# Design review: a nanobody against an InsO family transposase

The target was a transposase InsO family protein from Baia soyae, possibly a single domain of it: MGYRMIQRRLAHEGHLCSQVTVYKYMKELDLRSIVFKRKPPYVKGKKHRVFPNVLNREFSAEYPNKRWCIDFTYLHLASGQLYYNCSILDLNNRRIVATRTAPYITADLAIETLQEALHKYSPKKGLILHSDQGVQFTSKSFTEFCSQNGIVQSMSKSGCPYDNAPMESFFGKLKNEHLNHYVIKDLDHLNQLIEDYIFRYYHHIRPHSALNGKTPMEV

The starting binder was a nanobody (VHH) of 123 residues: QVQLQESGGGLVQAGGSLRLSCTASGRTLTIFSSGWFRQAPGKDREFVAAISWNGDKTDNAGSVKGRFTISRDNAKNTVYLQMNSLKPEDTAVYYCAASYSFELRDLSEVVYWGQGTQVTVSS

Predicted complex (target, then binder):
Amino acid sequence: MGYRMIQRRLAHEGHLCSQVTVYKYMKELDLRSIVFKRKPPYVKGKKHRVFPNVLNREFSAEYPNKRWCIDFTYLHLASGQLYYNCSILDLNNRRIVATRTAPYITADLAIETLQEALHKYSPKKGLILHSDQGVQFTSKSFTEFCSQNGIVQSMSKSGCPYDNAPMESFFGKLKNEHLNHYVIKDLDHLNQLIEDYIFRYYHHIRPHSALNGKTPMEV
Amino acid sequence: QVQLQESGGGLVQAGGSLRLSCTASGRTLTIFSSGWFRQAPGKDREFVAAISWNGDKTDNAGSVKGRFTISRDNAKNTVYLQMNSLKPEDTAVYYCAASYSFELRDLSEVVYWGQGTQVTVSS
């Protein structure tokens, strides 16, 4: 255990009451998983690397393509079949710069998503890419991908949910405002709904409090 | 975790053509830029050609520009090097390479190498 101690070490200015409430549910689920999962996170014969948090809770950026967040979420079809979405969010304009859904949650899915974003937006070397410490982001293949493309990885500390709040907020909105209102038949239908939400509604219509009420396309 | 297997090398007369193939197993080539390097006896391994992960960009060394064409077939997990108008100075061991770098050009960027295939161009 250590979640409370991590919060106290990160409890600096006390402006996180609502964030702590929102992420408390997630941490209770993580604590149950951690407690029953007695093996270390490190896997023999595989090289995993954890990076320091260089984002340091700066959830904004002076210009686009300077600071991105990446994460996964779980999505269910009506059948109960499980899919995983990987999305990348730009912290300057809150645009989703890439999104990809697959029946697997792997480093390769993260790489494919990041390839799409890098191809489309061509960020300068030194881009900060923030994630949690998921095995997809600590793996040798993902860390080598970032290194070879001039990406500086930044990672939330274990038990510090605040550091990934913008991406968690996006996934919550995607589900609660859109996906949960449909009977989702198959992957093609799921992808159509995700694309409609992101590229029609989220980017062009939905006002964002983080953007002072503007949409991602207005900034 | 990725194994790269070259084929298509051999002996050819000057002016002739060869097509090299590089097939990957273990993981898909769609997460890599791919390329070809070559090494003549007594010389350093040098860049020949590269192709981006989705195939939209290619690059060739100046010495082979206009003569060699790199391509990929992601459904077959294979990269090709079509070599035309071959010259004796093209004689070398040709190595398939995979990289995470979008613009593979330097040996230091290669994360996986094939075993090499010999190309010999007789005068």

Residues are numbered sequentially along each chain, not by an antibody scheme. The site was a helical surface of the target, formed by D108, I111, E112, Q115, E116, L118 and H119 together with S141, E144, F145, Q148 and N149. The nanobody's CDR1 lay over the stretch from D108 to Q115, its CDR2 near Q115 and H119, and its CDR3 reached from there across to the stretch from S141 to N149.

Every structure and outcome here came from a prediction model, and none was measured in a laboratory. Each mutant carried one substitution in the binder and was compared with the baseline, the best design up to that point.

## 1. Y to R at position 100

Changing Y to R at position 100, in CDR3, made the nanobody far less likely to bind, by the model. The tyrosine had rested against the target's S141, E144, F145 and Q148, with backbone hydrogen bonds to Q148 and N149. With arginine, the model could not place the binder reliably. Although arginine could in principle pair with E144, a flexible, charged chain was probably a poor substitute for a flat ring beside F145.

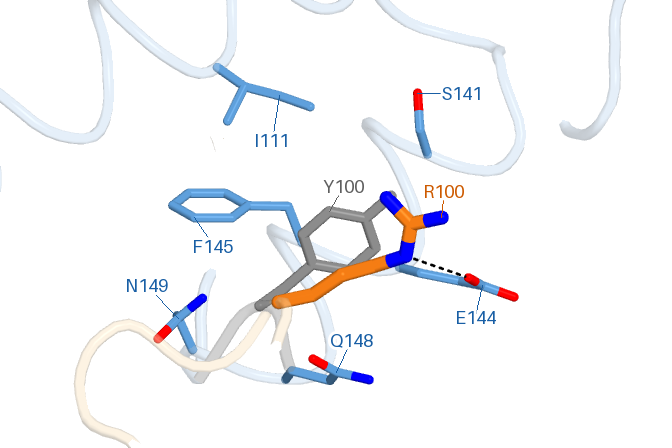
Y to R at binder position 100, with the old side chain in gray, the new one in orange, and target residues including E144, F145 and Q148 in blue. In every panel, a dashed line is a polar contact in that particular model; only those that persist from model to model count as bonds in the text.

## 2. I to Y at position 31

With I to Y at position 31, in CDR1, computed binding went down sharply. The isoleucine had nestled against the target's D108, I111 and E112, and its backbone had hydrogen-bonded to Q115. The mutant had no dependable docking arrangement. A large, rigid ring may not have fitted the space that a compact aliphatic group had filled.

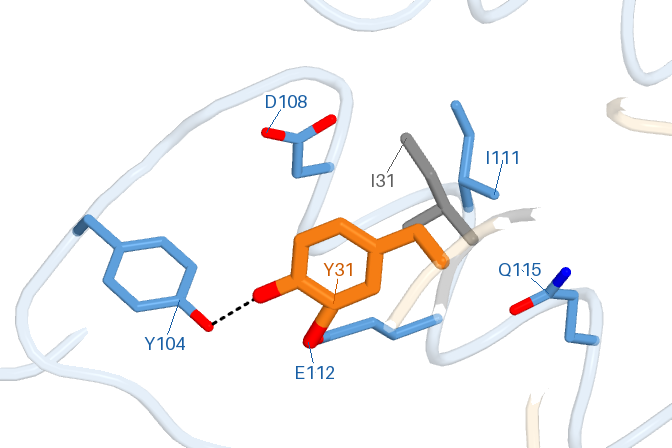
I to Y at binder position 31, shown with the target's D108, I111, E112 and Q115.

## 3. W to L at position 53

The mutant with W to L at position 53, in CDR2, was predicted to bind much worse. Tryptophan had lain against the target's Q115 and H119, and with leucine the placement of the binder became uncertain. Leucine is also hydrophobic, so the loss suggested that these polar side chains were better served by a broad aromatic face.

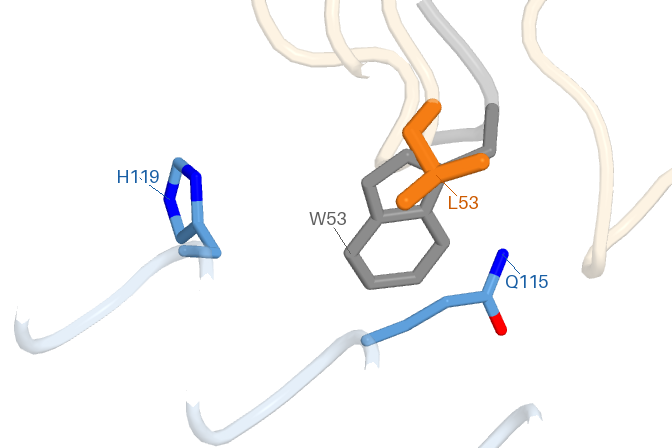
W to L at binder position 53, beside the target's Q115 and H119.

## 4. V to N at position 111

Substituting V to N at position 111, in CDR3, raised computed binding. Valine had only grazed the target's E144 and Q148, whereas asparagine formed a hydrogen bond to Q148. An amide can both donate and accept hydrogen bonds, which plausibly suited this polar edge of the site.

The neighboring contacts shifted too. The binder's S101 gained a hydrogen bond to Q148, while S99 lost its own and Y100 lost both its packing and its backbone bond to that residue. The benefit may therefore have reflected the whole rearrangement. This mutant became the baseline.

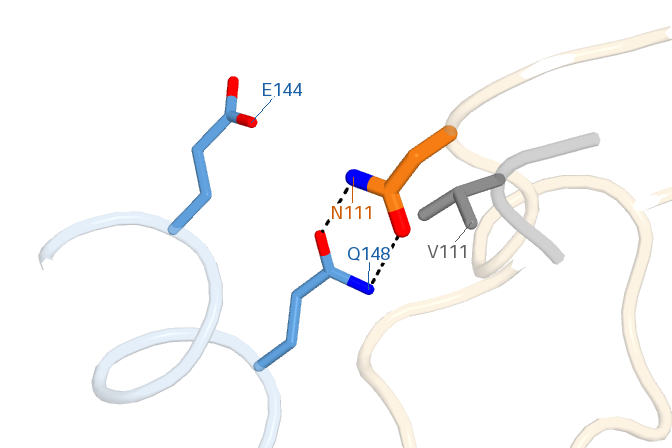
V to N at binder position 111, with the target's E144 and Q148.

## 5. Y to K at position 100

Y to K at position 100 left the design far less likely to bind, according to the model. In the new baseline, tyrosine still covered the target's S141, E144 and F145 and made a backbone hydrogen bond to N149. Lysine gave no trustworthy complex. As with arginine, a positive charge near E144 apparently could not make up for the missing ring.

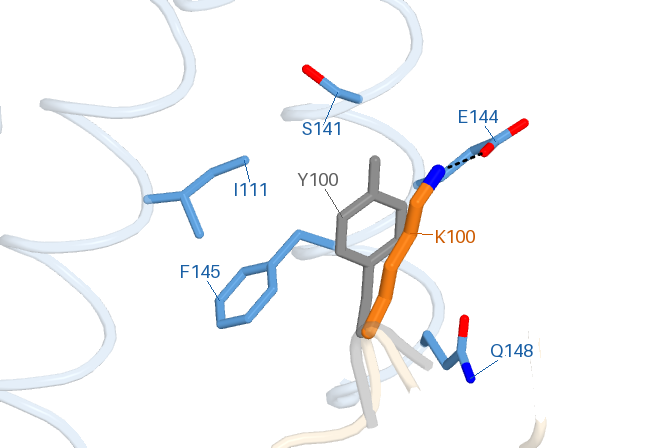
Y to K at binder position 100, shown with target residues including S141, E144 and F145.

## 6. I to L at position 31

For I to L at position 31, computed binding went up by a large margin. Leucine kept the same partners as isoleucine, fitting against the target's D108, I111 and E112 with a backbone hydrogen bond to Q115. The only other difference was the loss of a hydrogen bond from the binder's T30 to the target's E112, so the contacts did not explain the gain.

Leucine branches one carbon farther from the backbone than isoleucine, and that shape may have sat more comfortably in the same space. The baseline now carried both L31 and N111.

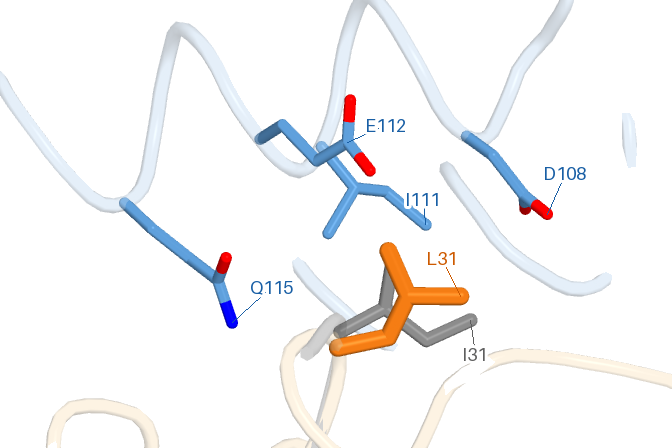
I to L at binder position 31, against the target's D108, I111, E112 and Q115.

## 7. N to T at position 54

After N to T at position 54, in CDR2, the nanobody was predicted to bind about as well as before. Asparagine had only brushed the target's H119, while threonine made fuller contact with it. The binder's W53 traded H119 for the target's L118 and F145, and S99 regained its hydrogen bond to Q148. However, the binder's D56 lost its bond to H119, and F102 lost contact with Q115. Gains and losses seemed to cancel, and the baseline kept N54.

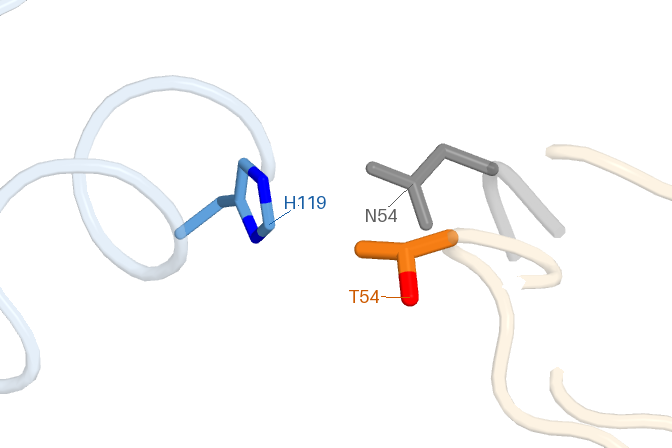
N to T at binder position 54, next to the target's H119.

## 8. L to H at position 31

Computed binding fell steeply with L to H at position 31. Leucine's fit against the target's D108, I111 and E112 gave way to a complex that the model could not settle on. Histidine is smaller than tyrosine but also flat and partly polar, and it was probably a poor match for the hydrophobic I111.

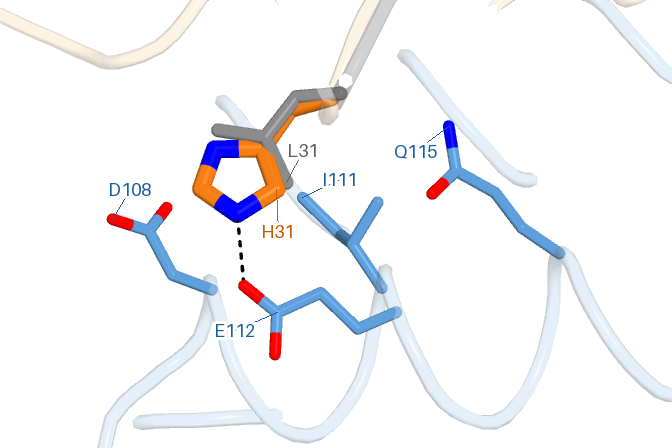
L to H at binder position 31, with the target's D108, I111, E112 and Q115.

## 9. E to K at position 109

E to K at position 109, in CDR3, made the design less likely to bind, by the model. Glutamate had reached the target's Q148 through a backbone hydrogen bond, and lysine preserved it. Elsewhere, the binder's S101 lost its hydrogen bond to Q148 and F102 lost contact with Q115. The charge reversal may have acted indirectly, by shifting how the loop sat. E109 stayed in the baseline.

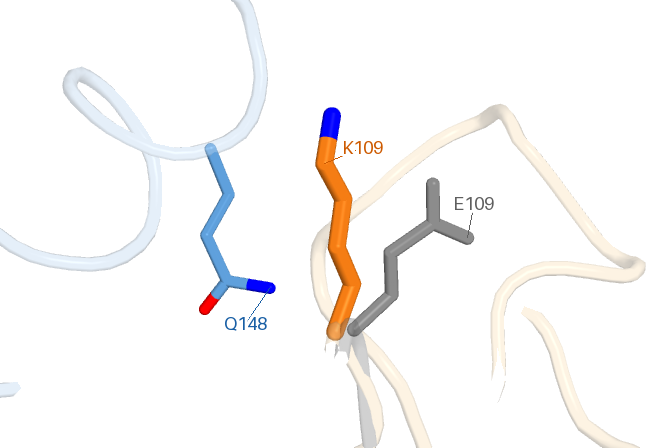
E to K at binder position 109, near the target's Q148.

## 10. L to K at position 31

With L to K at position 31, the design was predicted to bind far worse. Leucine had been flanked by the target's acidic D108 and E112, yet lysine yielded no reliable placement. The nonpolar contact with I111, and with the carbon portions of those acids, seemed to matter more than complementary charge.

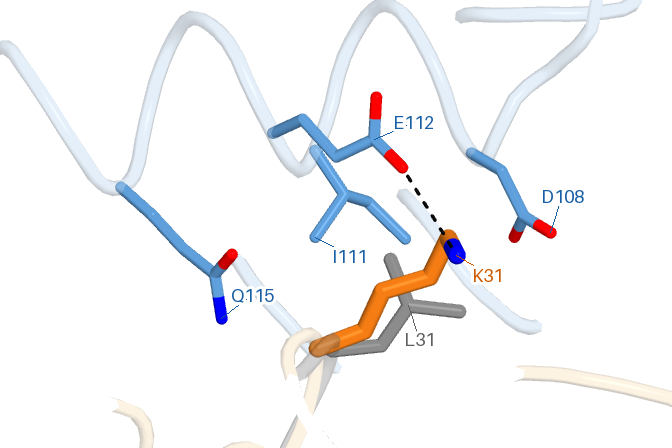
L to K at binder position 31, among the target's D108, I111, E112 and Q115.

## 11. L to Y at position 31

L to Y at position 31 brought a large drop in computed binding. In place of leucine's contacts with the target's D108, I111 and E112, the model again found no convincing arrangement for tyrosine. The same result had appeared before N111 was introduced, which supported a local mismatch in size or shape.

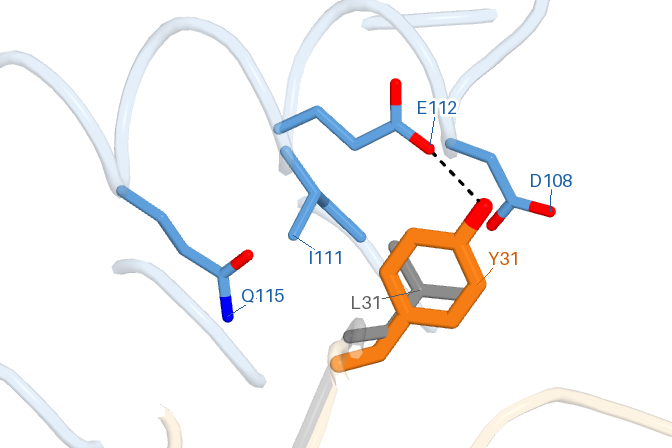
L to Y at binder position 31, drawn with the target's D108, I111, E112 and Q115.

## 12. N to A at position 54

Changing N to A at position 54 left computed binding essentially level. Alanine settled against the target's H119, which asparagine had scarcely reached. The binder's W53 again left H119, this time for the target's L118, F145 and N149, while F102 lost Q115 and L118. Since neither threonine nor alanine changed the outcome, the amide at position 54 appeared dispensable. The baseline was unchanged.

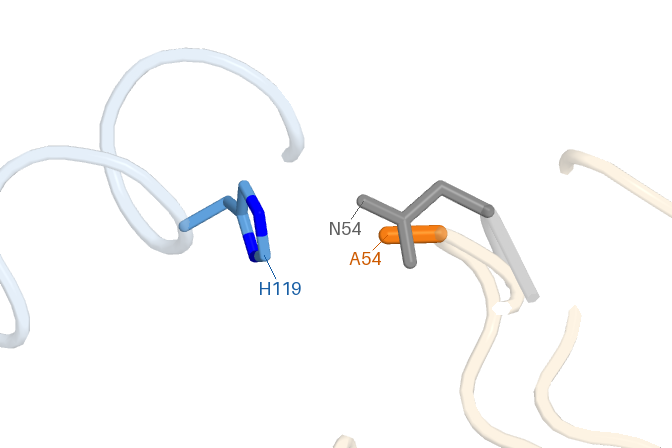
N to A at binder position 54, beside the target's H119.

## 13. D to S at position 56

By the model, D to S at position 56, in CDR2, made binding much less likely. Aspartate had hydrogen-bonded to the target's H119. The mutant docked differently, with serine only skimming the target's Q192, outside the original site. A shorter, neutral side chain may have been unable to hold CDR2 in place. The lost bond was unlikely to be the whole explanation, since the T54 mutant had also lacked it without a penalty.

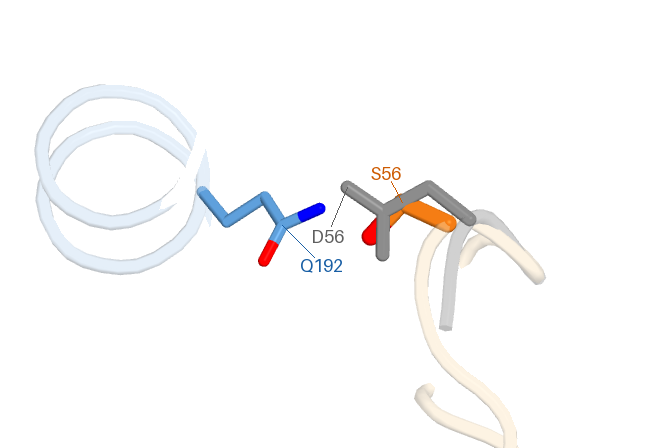
D to S at binder position 56, with the target's Q192 and the old binder superimposed on the new pose.

## 14. Y to K at position 100

Y to K at position 100, now in the baseline containing L31, was again predicted to bind far worse. Tyrosine had covered the target's S141, E144 and F145, and lysine left the docking unresolved. The predicted gain in CDR1 did not compensate for losing this ring in CDR3.

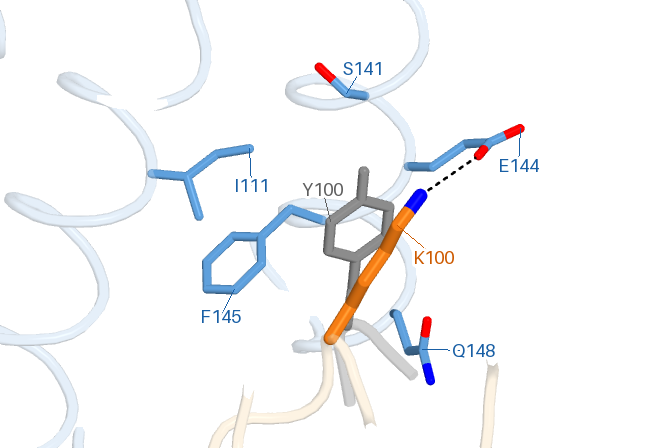
Y to K at binder position 100, with target residues including E144, F145 and Q148.

## 15. Y to S at position 100

Computed binding went down heavily with Y to S at position 100. Serine retained a hydroxyl but lacked the ring that had spanned the target's S141, E144 and F145, and no credible complex emerged. Because a small neutral residue fared as poorly as arginine and lysine, loss of the aromatic surface was a likelier common cause than added charge.

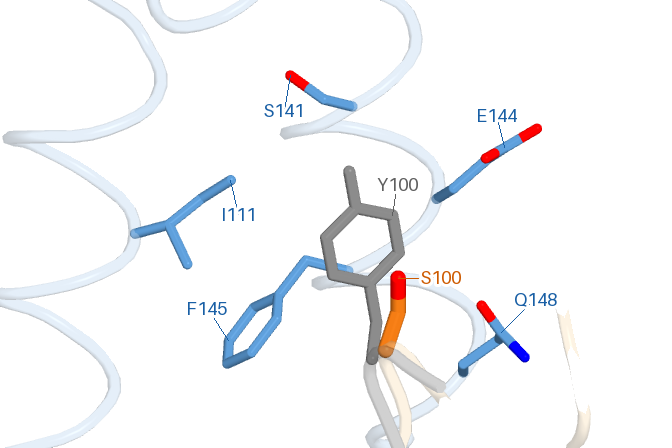
Y to S at binder position 100, shown with target residues including S141, E144 and F145.

## The resulting design

The best design combined I to L at position 31 with V to N at position 111: QVQLQESGGGLVQAGGSLRLSCTASGRTLTLFSSGWFRQAPGKDREFVAAISWNGDKTDNAGSVKGRFTISRDNAKNTVYLQMNSLKPEDTAVYYCAASYSFELRDLSEVNYWGQGTQVTVSS

It was predicted to bind far better than the starting nanobody, and the model was confident of its interface.

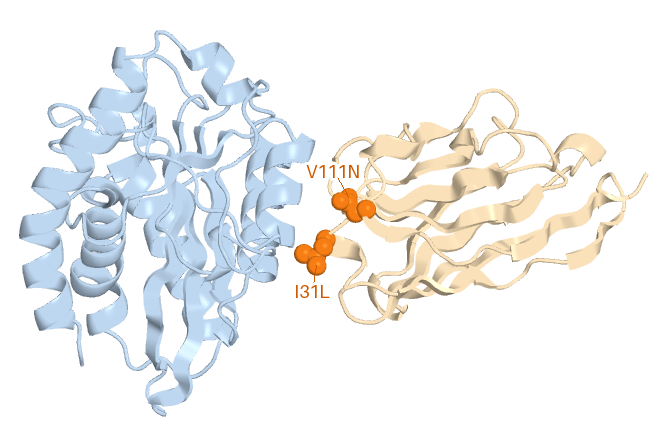
The whole final complex, with the target in pale blue, the binder in pale orange, and the side chains that differ from the start as orange spheres.

## What this target wants from a binder

The predictions favored a compact aliphatic side chain at binder position 31, over the target's I111, with leucine well ahead of isoleucine. They also favored keeping the aromatic Y100 against the target's E144 and F145, and W53 against Q115, E116 and H119. Other aromatics were not tried at those two positions.

Around this core, the model preferred polar partners: N111 for the target's Q148, D56 for H119, and glutamate over lysine at binder position 109. Position 54 tolerated threonine or alanine without benefit. The binder's R27 formed a salt bridge with the target's D108, and F102 lay against Q115, L118, H119 and F145, but neither was varied, so their importance remained untested.

The predictions argued against rings or lysine at position 31, against giving up the aromatic surfaces at 53 and 100, and against serine at 56. Despite the acidic residues in this site, every substitution to lysine or arginine lowered computed binding.